User: The surface a nanobody would cover here is a stretch of strands, loops and helices on the DUF2958 domain-containing protein from Bacteroides uniformis.

The target is: MCRLMTTQLAEALEGYPLYSQDGKGKEAVCRAVFALGPVRWFILEGNREDDDVILFGIVVGLMEDEYGYISLNELSDVELDLSAQGIGKLQVRQQ

The starting nanobody is: EVQLVESGGGLVQPGGSLRLSCAASGYSISSFINGWYRQAPGKGREFVAAILTPRIISYADSVKGRFTISRDNSKNTVYLQMNSLRAEDTAVYYCAARSLLNLDIKYWGQGTQVTVSS

Here is the predicted structure of the unmutated complex.
Amino acid sequence: MCRLMTTQLAEALEGYPLYSQDGKGKEAVCRAVFALGPVRWFILEGNREDDDVILFGIVVGLMEDEYGYISLNELSDVELDLSAQGIGKLQVRQQ
Amino acid sequence: EVQLVESGGGLVQPGGSLRLSCAASGYSISSFINGWYRQAPGKGREFVAAILTPRIISYADSVKGRFTISRDNSKNTVYLQMNSLRAEDTAVYYCAARSLLNLDIKYWGQGTQVTVSS
Repeated sequence: MCRLMTTQLAEALEGYPLYSQDGKGKEAVCRAVFALGPVRWFILEGNREDDDVILFGIVVGLMEDEYGYISLNELSDVELDLSAQGIGKLQVRQQ
Repeated sequence: EVQLVESGGGLVQPGGSLRLSCAASGYSISSFINGWYRQAPGKGREFVAAILTPRIISYADSVKGRFTISRDNSKNTVYLQMNSLRAEDTAVYYCAARSLLNLDIKYWGQGTQVTVSS
């Protein structure tokens, strides 16, 4: 089980499977937020799928804001190395 | 002095391929979000692709499956591989970089022309 799959996340996704907030637009409820440096993933929905969780949400802080599907395992594995900039190594964390 | 210099543009037939390069100097691309935009005549600038890490990449819907963004930190260079080119891909392509340390800091290249025509 990856480091980002917590009881808190599992509880936040209860009742919010993929597609459950289709058509809500601005009224969709953010269930969790992940961050890596300035980048944010605002999670709306998610399904457990075998050894992973497939999330749906909005990524903000790249060049453009984008809706997308996100693997929790892939998020857990990301590392951004800013050691040369005096900051160190960053991983995705839940806010 | 910070500079972004694009190269690799040109004239190509529909269905062809081009590889754009963006050589950066004066900063390390590893501390930036790197991307590509394009601007066709009489239109606004349009997002094409962005890369934060090899595992965090975003594409505009119009180019998904045809374009691939990548980078080589050792050469301080960002690439855009463009396959299955169409007439609507004709534009000036700009590389862009957004600082991870200060999101208000952005750099732009001068642009390289890509023309897809019979």

How does it sit on that surface?

Model: At the outset it has no reliably predicted placement. All structures and binding effects here are computed, and none is measured. Residues are numbered sequentially along each chain, not by an antibody scheme. Each trial changes the nanobody and is compared with the parent, the best design so far.

User: Take L101F in CDR3, where Leu101 has no assignable partner. Would predicted binding be unaffected?

Model: Yes, essentially. The larger aromatic side chain still leaves the placement uncertain, so there are no contacts to interpret. The parent stays.

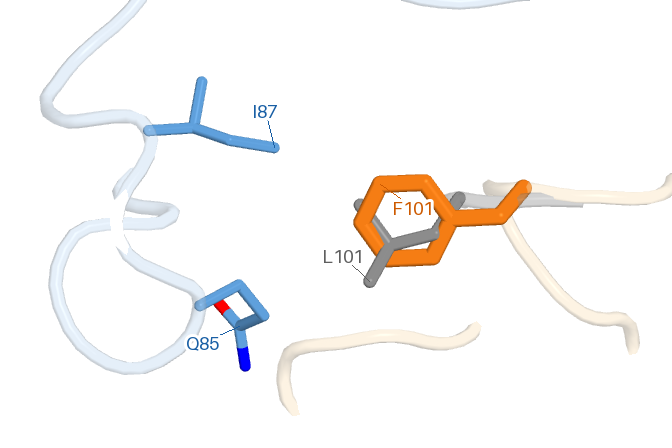
L101F near target Gln85 and Ile87, with the old side chain gray, the new one orange and target residues blue. Here and below, any dashes link polar atoms that lie close in one sampled model; the text goes by what most predictions agree on, which may be fewer bonds.

User: R55T+I56V+R98L alters CDR2 and CDR3, again without known contacts. Is the predicted binder stronger or weaker?

Model: Weaker, so the parent stays. Two positive charges go and a side chain shortens, but with neither design reliably placed, the cause is unclear.

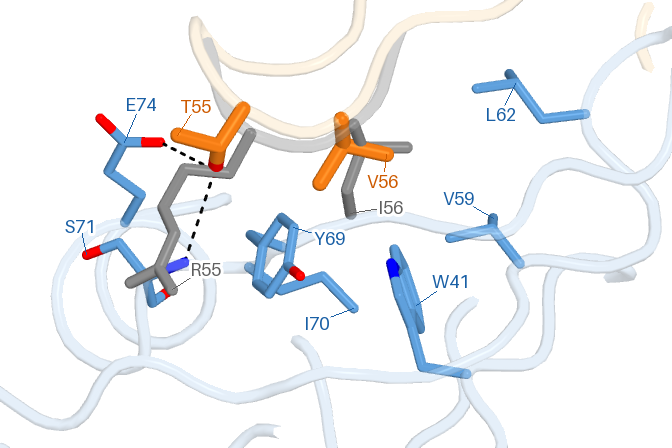
I56V and R55T near target Trp41, Leu62 and Glu74, with the old binder laid onto the new pose.

User: What would you expect from A96P, at the base of CDR3, where Ala96 has no defined partner?

Model: Expect stronger binding, probably. The nanobody now takes a definite position, with Pro96 against the target's loop residue Met63. Proline offers a nonpolar ring and restricts the backbone, which may help set the course of CDR3. This becomes the parent.

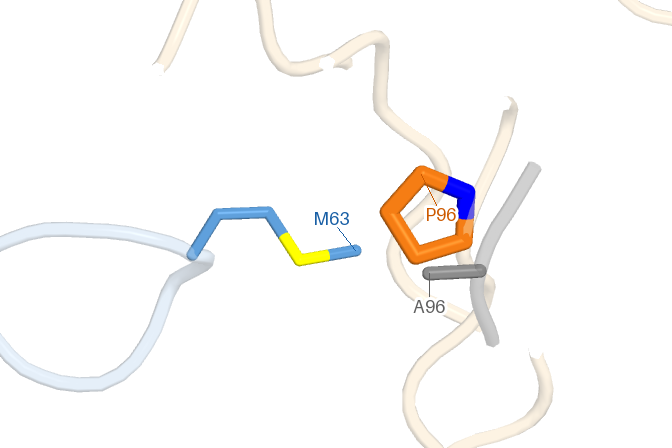
A96P beside target Met63.

User: Gly35 in CDR1 and Ala97 in CDR3 graze target Met63, while Thr53 in CDR2 brushes target Val78 and Leu80. Does G35Y+T53K+A97R lose predicted affinity?

Model: Yes, a great deal, and the placement becomes uncertain. Three small residues turn bulky, two of them charged, beside nonpolar target side chains. Crowding or buried charge could be responsible. The parent stays.

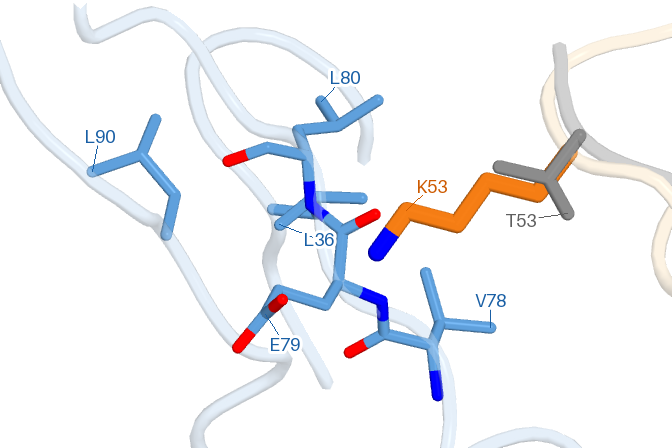
T53K near target Val78 and Leu80, with the variant laid onto the parent's pose.

User: In CDR2, Ile56 rests on target Trp41, Leu62 and Val78, and Tyr59 skims target Glu66. Leu101 meets target Gln85. Would I56L+Y59S+L101F leave predicted binding unaffected?

Model: No, it would rise, and all three changes carry forward. Leu56 keeps the same partners and Ser59 still skims Glu66, while Phe101 lies against target Leu82 and Ile87. Binder Ser30 and Ser58 gain hydrogen bonds to target Gln85 and Glu66, respectively. The ring plausibly suits its greasy neighbors, but it made no difference alone in the starting design and cannot take sole credit.

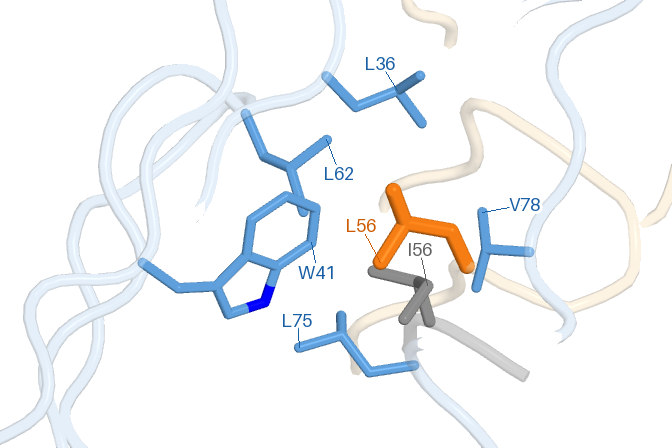
I56L among target Trp41, Leu62 and Val78.

User: Ser31 in CDR1 leans on target Gln85. Does S31T make a stronger or weaker binder in the model?

Model: Neither; it is comparable, and the parent stays. Thr31 keeps that contact, although binder Ser30 loses its hydrogen bond to Gln85. An extra methyl group seems tolerable.

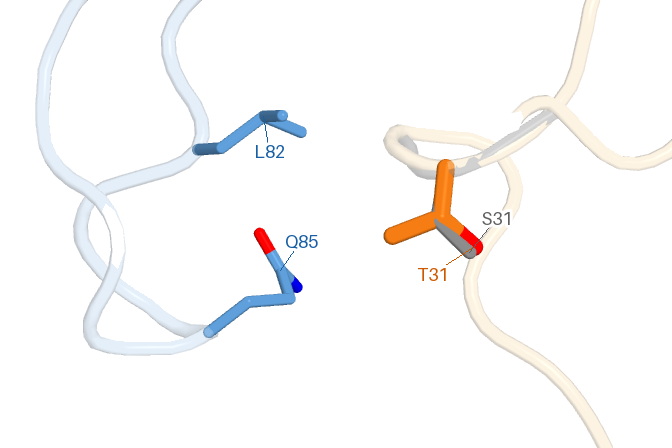
S31T beside target Leu82 and Gln85.

User: Thr53 now contacts target Leu80, Ser58 hydrogen-bonds to target Glu66, and Ser59 grazes that glutamate. What would you expect from T53F+S58R+S59K?

Model: Expect much weaker binding, with no dependable placement. Positive charges might seem suited to Glu66, but long side chains may not fit where serine does, and Phe53 could crowd Leu80. These effects cannot be separated. The parent stays.

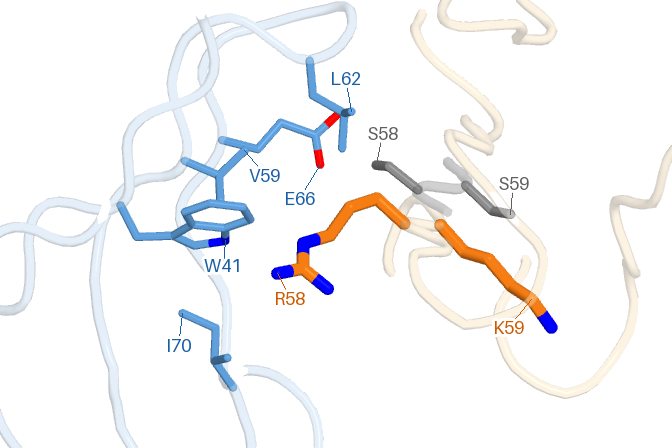
S58R and S59K near target Leu62 and Glu66.

User: Leu100 in CDR3 sits against target Pro38 and Leu80. Does L100I lose predicted affinity?

Model: No, it gains affinity and becomes the parent. Ile100 keeps Pro38 and trades Leu80 for Leu82, while binder Arg55 picks up target Val78. Isoleucine is the same size but branches nearer the backbone, so shape probably explains the better fit between these target loops.

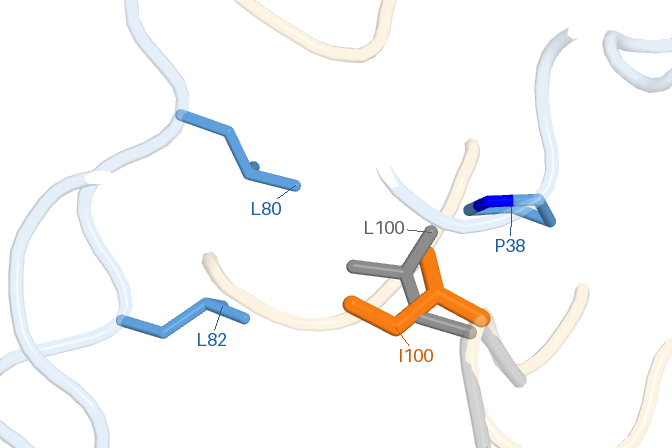
L100I among target Pro38, Leu80 and Leu82.

User: Leu56 touches target Trp41, Leu62 and Val78. In CDR3, Arg98 only brushes target Leu62 and Met63, and Ile105 has no lasting partner. Would L56V+R98Y+I105K leave predicted binding unaffected?

Model: No, it would rise, giving a new parent. Val56 keeps Trp41 and Val78, Tyr98 settles against Met63, and Lys105 makes no consistent contact. Binder Leu52 gains target Leu36 and Val39, and binder Ser58 reaches Leu62, though binder Arg55 loses its packing against target Asp77. Tyrosine may suit methionine better than charged arginine does, and the shorter valine may let CDR2 sit closer. Neither change is tested alone.

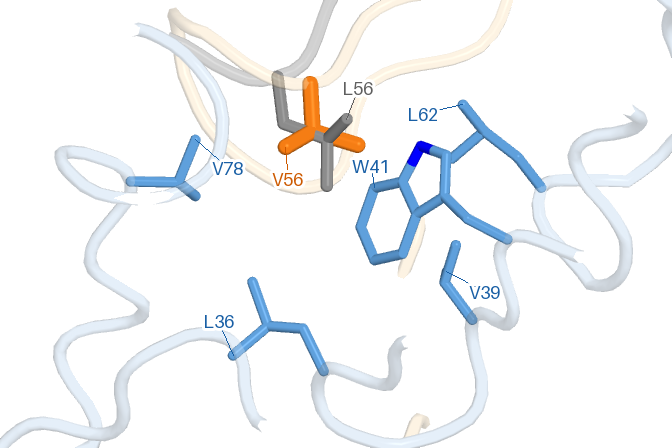
L56V near target Trp41, Leu62 and Val78.

User: Pro96 contacts target Met63, Leu103 in CDR3 contacts target Pro38, and Lys105 is free. Is P96A+L103V+K105I predicted to be stronger or weaker?

Model: Far weaker, with no reliable placement, so the parent stays. Losing proline is a likely contributor, given what it did alone, although Val103 may also fall short of Pro38.

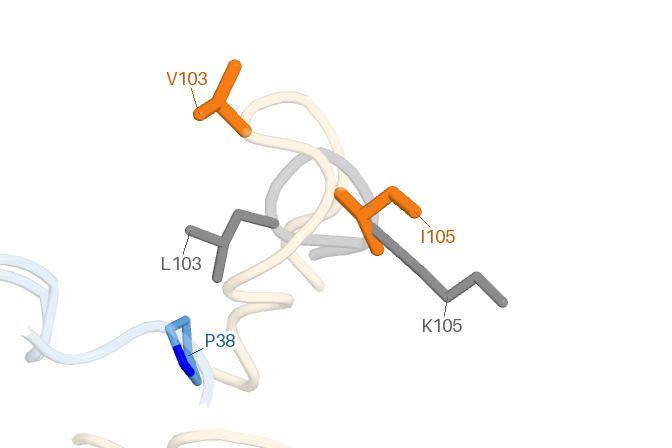
L103V and K105I with target Pro38, the variant laid onto the parent's pose.

User: Ser31 still rests against target Gln85. What would you expect from S31L?

Model: Expect weaker binding, likely. Leu31 also touches Gln85, so the contacts do not explain the drop. Since threonine was tolerated, this spot beside a polar amide may prefer something small and polar. The parent stays.

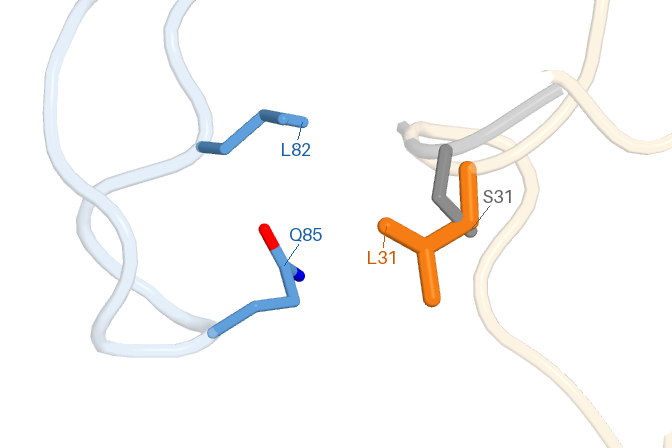
S31L beside target Leu82 and Gln85.

User: Ile100 lies against target Pro38 and Leu82. Does I100W lose predicted affinity?

Model: Yes, severely, and the nanobody can no longer be placed with confidence. A site that distinguishes isoleucine from leucine probably lacks room for tryptophan's double ring. The parent stays.

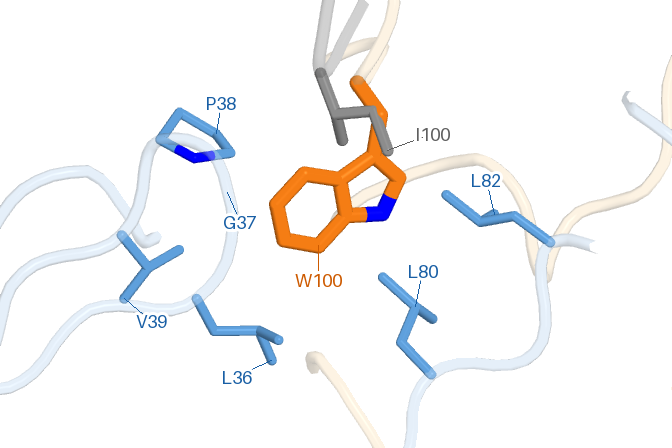
I100W near target Pro38, Leu80 and Leu82.

User: Arg55 skims target Glu74, Asp77 and Val78. Ile100 meets target Pro38 and Leu82, and Phe101 meets Leu82 and Ile87. Would R55Y+I100L+F101L leave predicted binding unaffected?

Model: No, it would drop sharply. Tyr55 only grazes Val78, Leu100 returns to Pro38 and Leu80, and Leu101 returns to Gln85. Binder Ser30 and Ser58 lose their hydrogen bonds, and framework Phe47 loses target Met63. Giving up Leu82 and Ile87 probably loosens the interface, and removing a positive charge near two acidic residues may add to that. The parent stays.

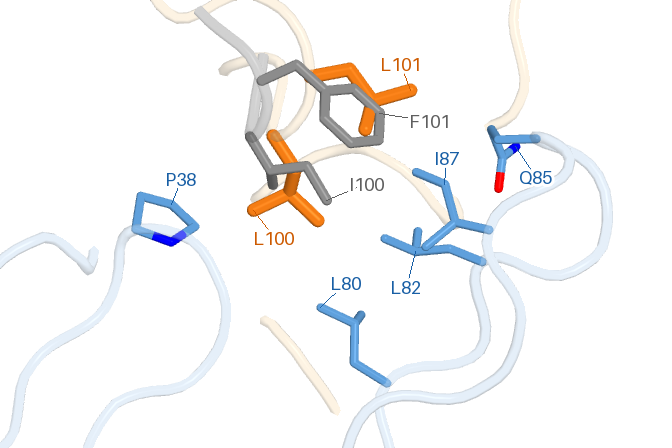
I100L and F101L near target Pro38, Leu80, Leu82, Gln85 and Ile87.

User: Gly35 grazes target Met63, Ile51 in CDR2 grazes target Leu62, and Tyr98 presses on Met63. Would you call G35S+I51L+Y98F a stronger or weaker binder in the model?

Model: Much weaker, with an uncertain placement, although each change is chemically modest. Position 35 may have no room for a side chain, or the shape of Ile51 or the hydroxyl of Tyr98 may matter. The contacts do not settle it. The parent stays.

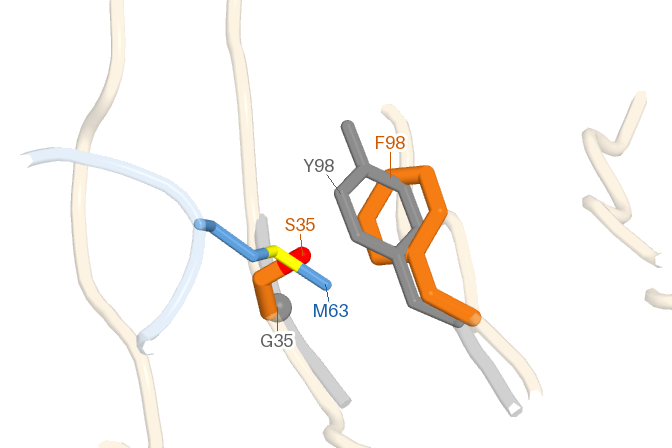
Y98F and G35S beside target Met63, with the variant laid onto the parent's pose.

User: Ala50 in CDR2 sits against target Leu62 and Met63, Val56 against target Trp41 and Val78, and Ser59 just reaches target Glu66. What would you expect from A50E+V56G+S59K?

Model: Expect far weaker binding, without a trustworthy placement. Glu50 would bring negative charge into a nonpolar patch near target Glu64, and Gly56 has no side chain to cover Trp41. Either could hurt, and the part played by Lys59 is unresolved. The parent stays.

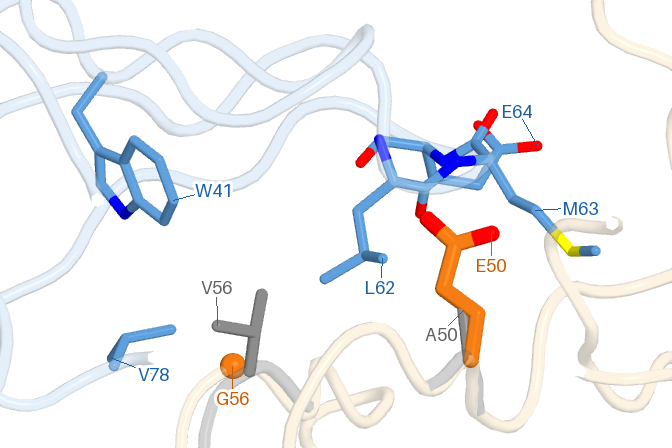
A50E and V56G near target Trp41, Leu62, Met63, Glu64 and Val78, with the variant laid onto the parent's pose.

User: Gly35 lightly touches target Met63, Arg55 skims target Glu74, Asp77 and Val78, and Ile100 contacts target Pro38 and Leu82. Does G35V+R55H+I100L lose predicted affinity?

Model: Yes, heavily, and the placement is again unreliable. Leu100 undoes an isolated gain, Val35 may crowd Met63, and histidine carries less positive charge than arginine. The parent stays.

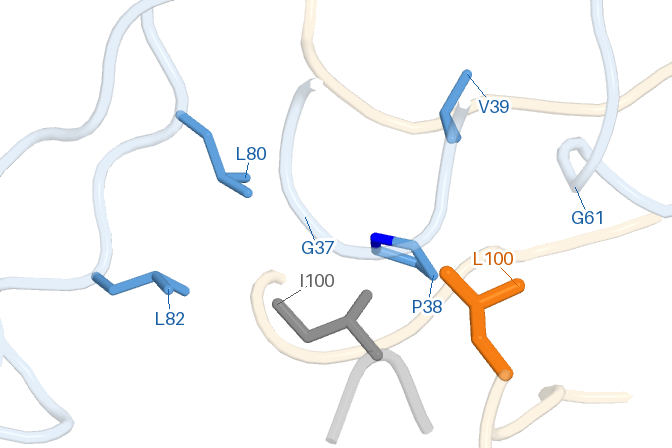
I100L near target Pro38, Leu80 and Leu82, with the variant laid onto the parent's pose.

User: Which design is best overall?

Model: The one carrying I56V+Y59S+A96P+R98Y+L100I+L101F+I105K. It is predicted to bind far better than the start, with moderate confidence in the modelled interface.

Its sequence is: EVQLVESGGGLVQPGGSLRLSCAASGYSISSFINGWYRQAPGKGREFVAAILTPRVISSADSVKGRFTISRDNSKNTVYLQMNSLRAEDTAVYYCPAYSIFNLDKKYWGQGTQVTVSS

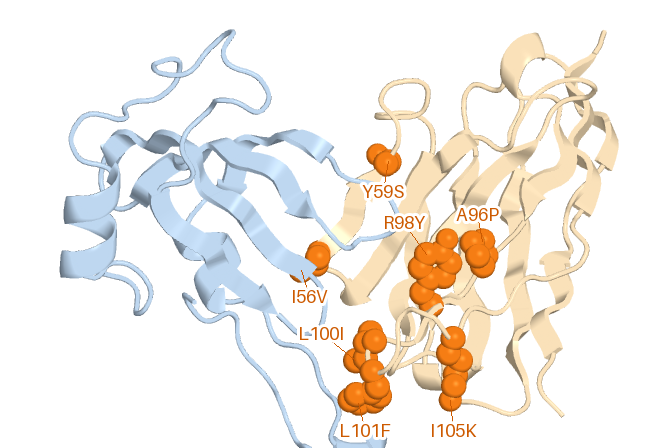
The whole final complex, with the target pale blue, the binder pale orange and side chains differing from the start as orange spheres.

User: What does this target want from a binder?

Model: The predictions favor closely fitted nonpolar contacts with polar edges. Target Met63 is a hub, surrounded by binder Ile33, Phe47, Ala50, Pro96 and Tyr98. Binder Leu52, Thr53 and Val56 cover target Leu36, Val39, Trp41, Val78 and Leu80, while binder Ile100, Phe101 and Leu103 cover target Pro38, Leu82 and Ile87. Proline at 96 and isoleucine at 100 have the clearest support. The aromatics at 98 and 101 and the compact valine at 56 are supported only in combinations.

At the edges, binder Ser30, Tyr37 and Ser58 hydrogen-bond to target Gln85, Glu64 and Glu66, respectively. Framework Lys64 forms a salt bridge with target Glu66, though framework Asp61 puts a like charge close to that glutamate.

The predictions argue against tryptophan at binder position 100 and leucine at 31. More tentatively, since these changes came in groups, they favor keeping Gly35 and Arg55 and avoiding bulk or charge at 50, 53, 58 and 59.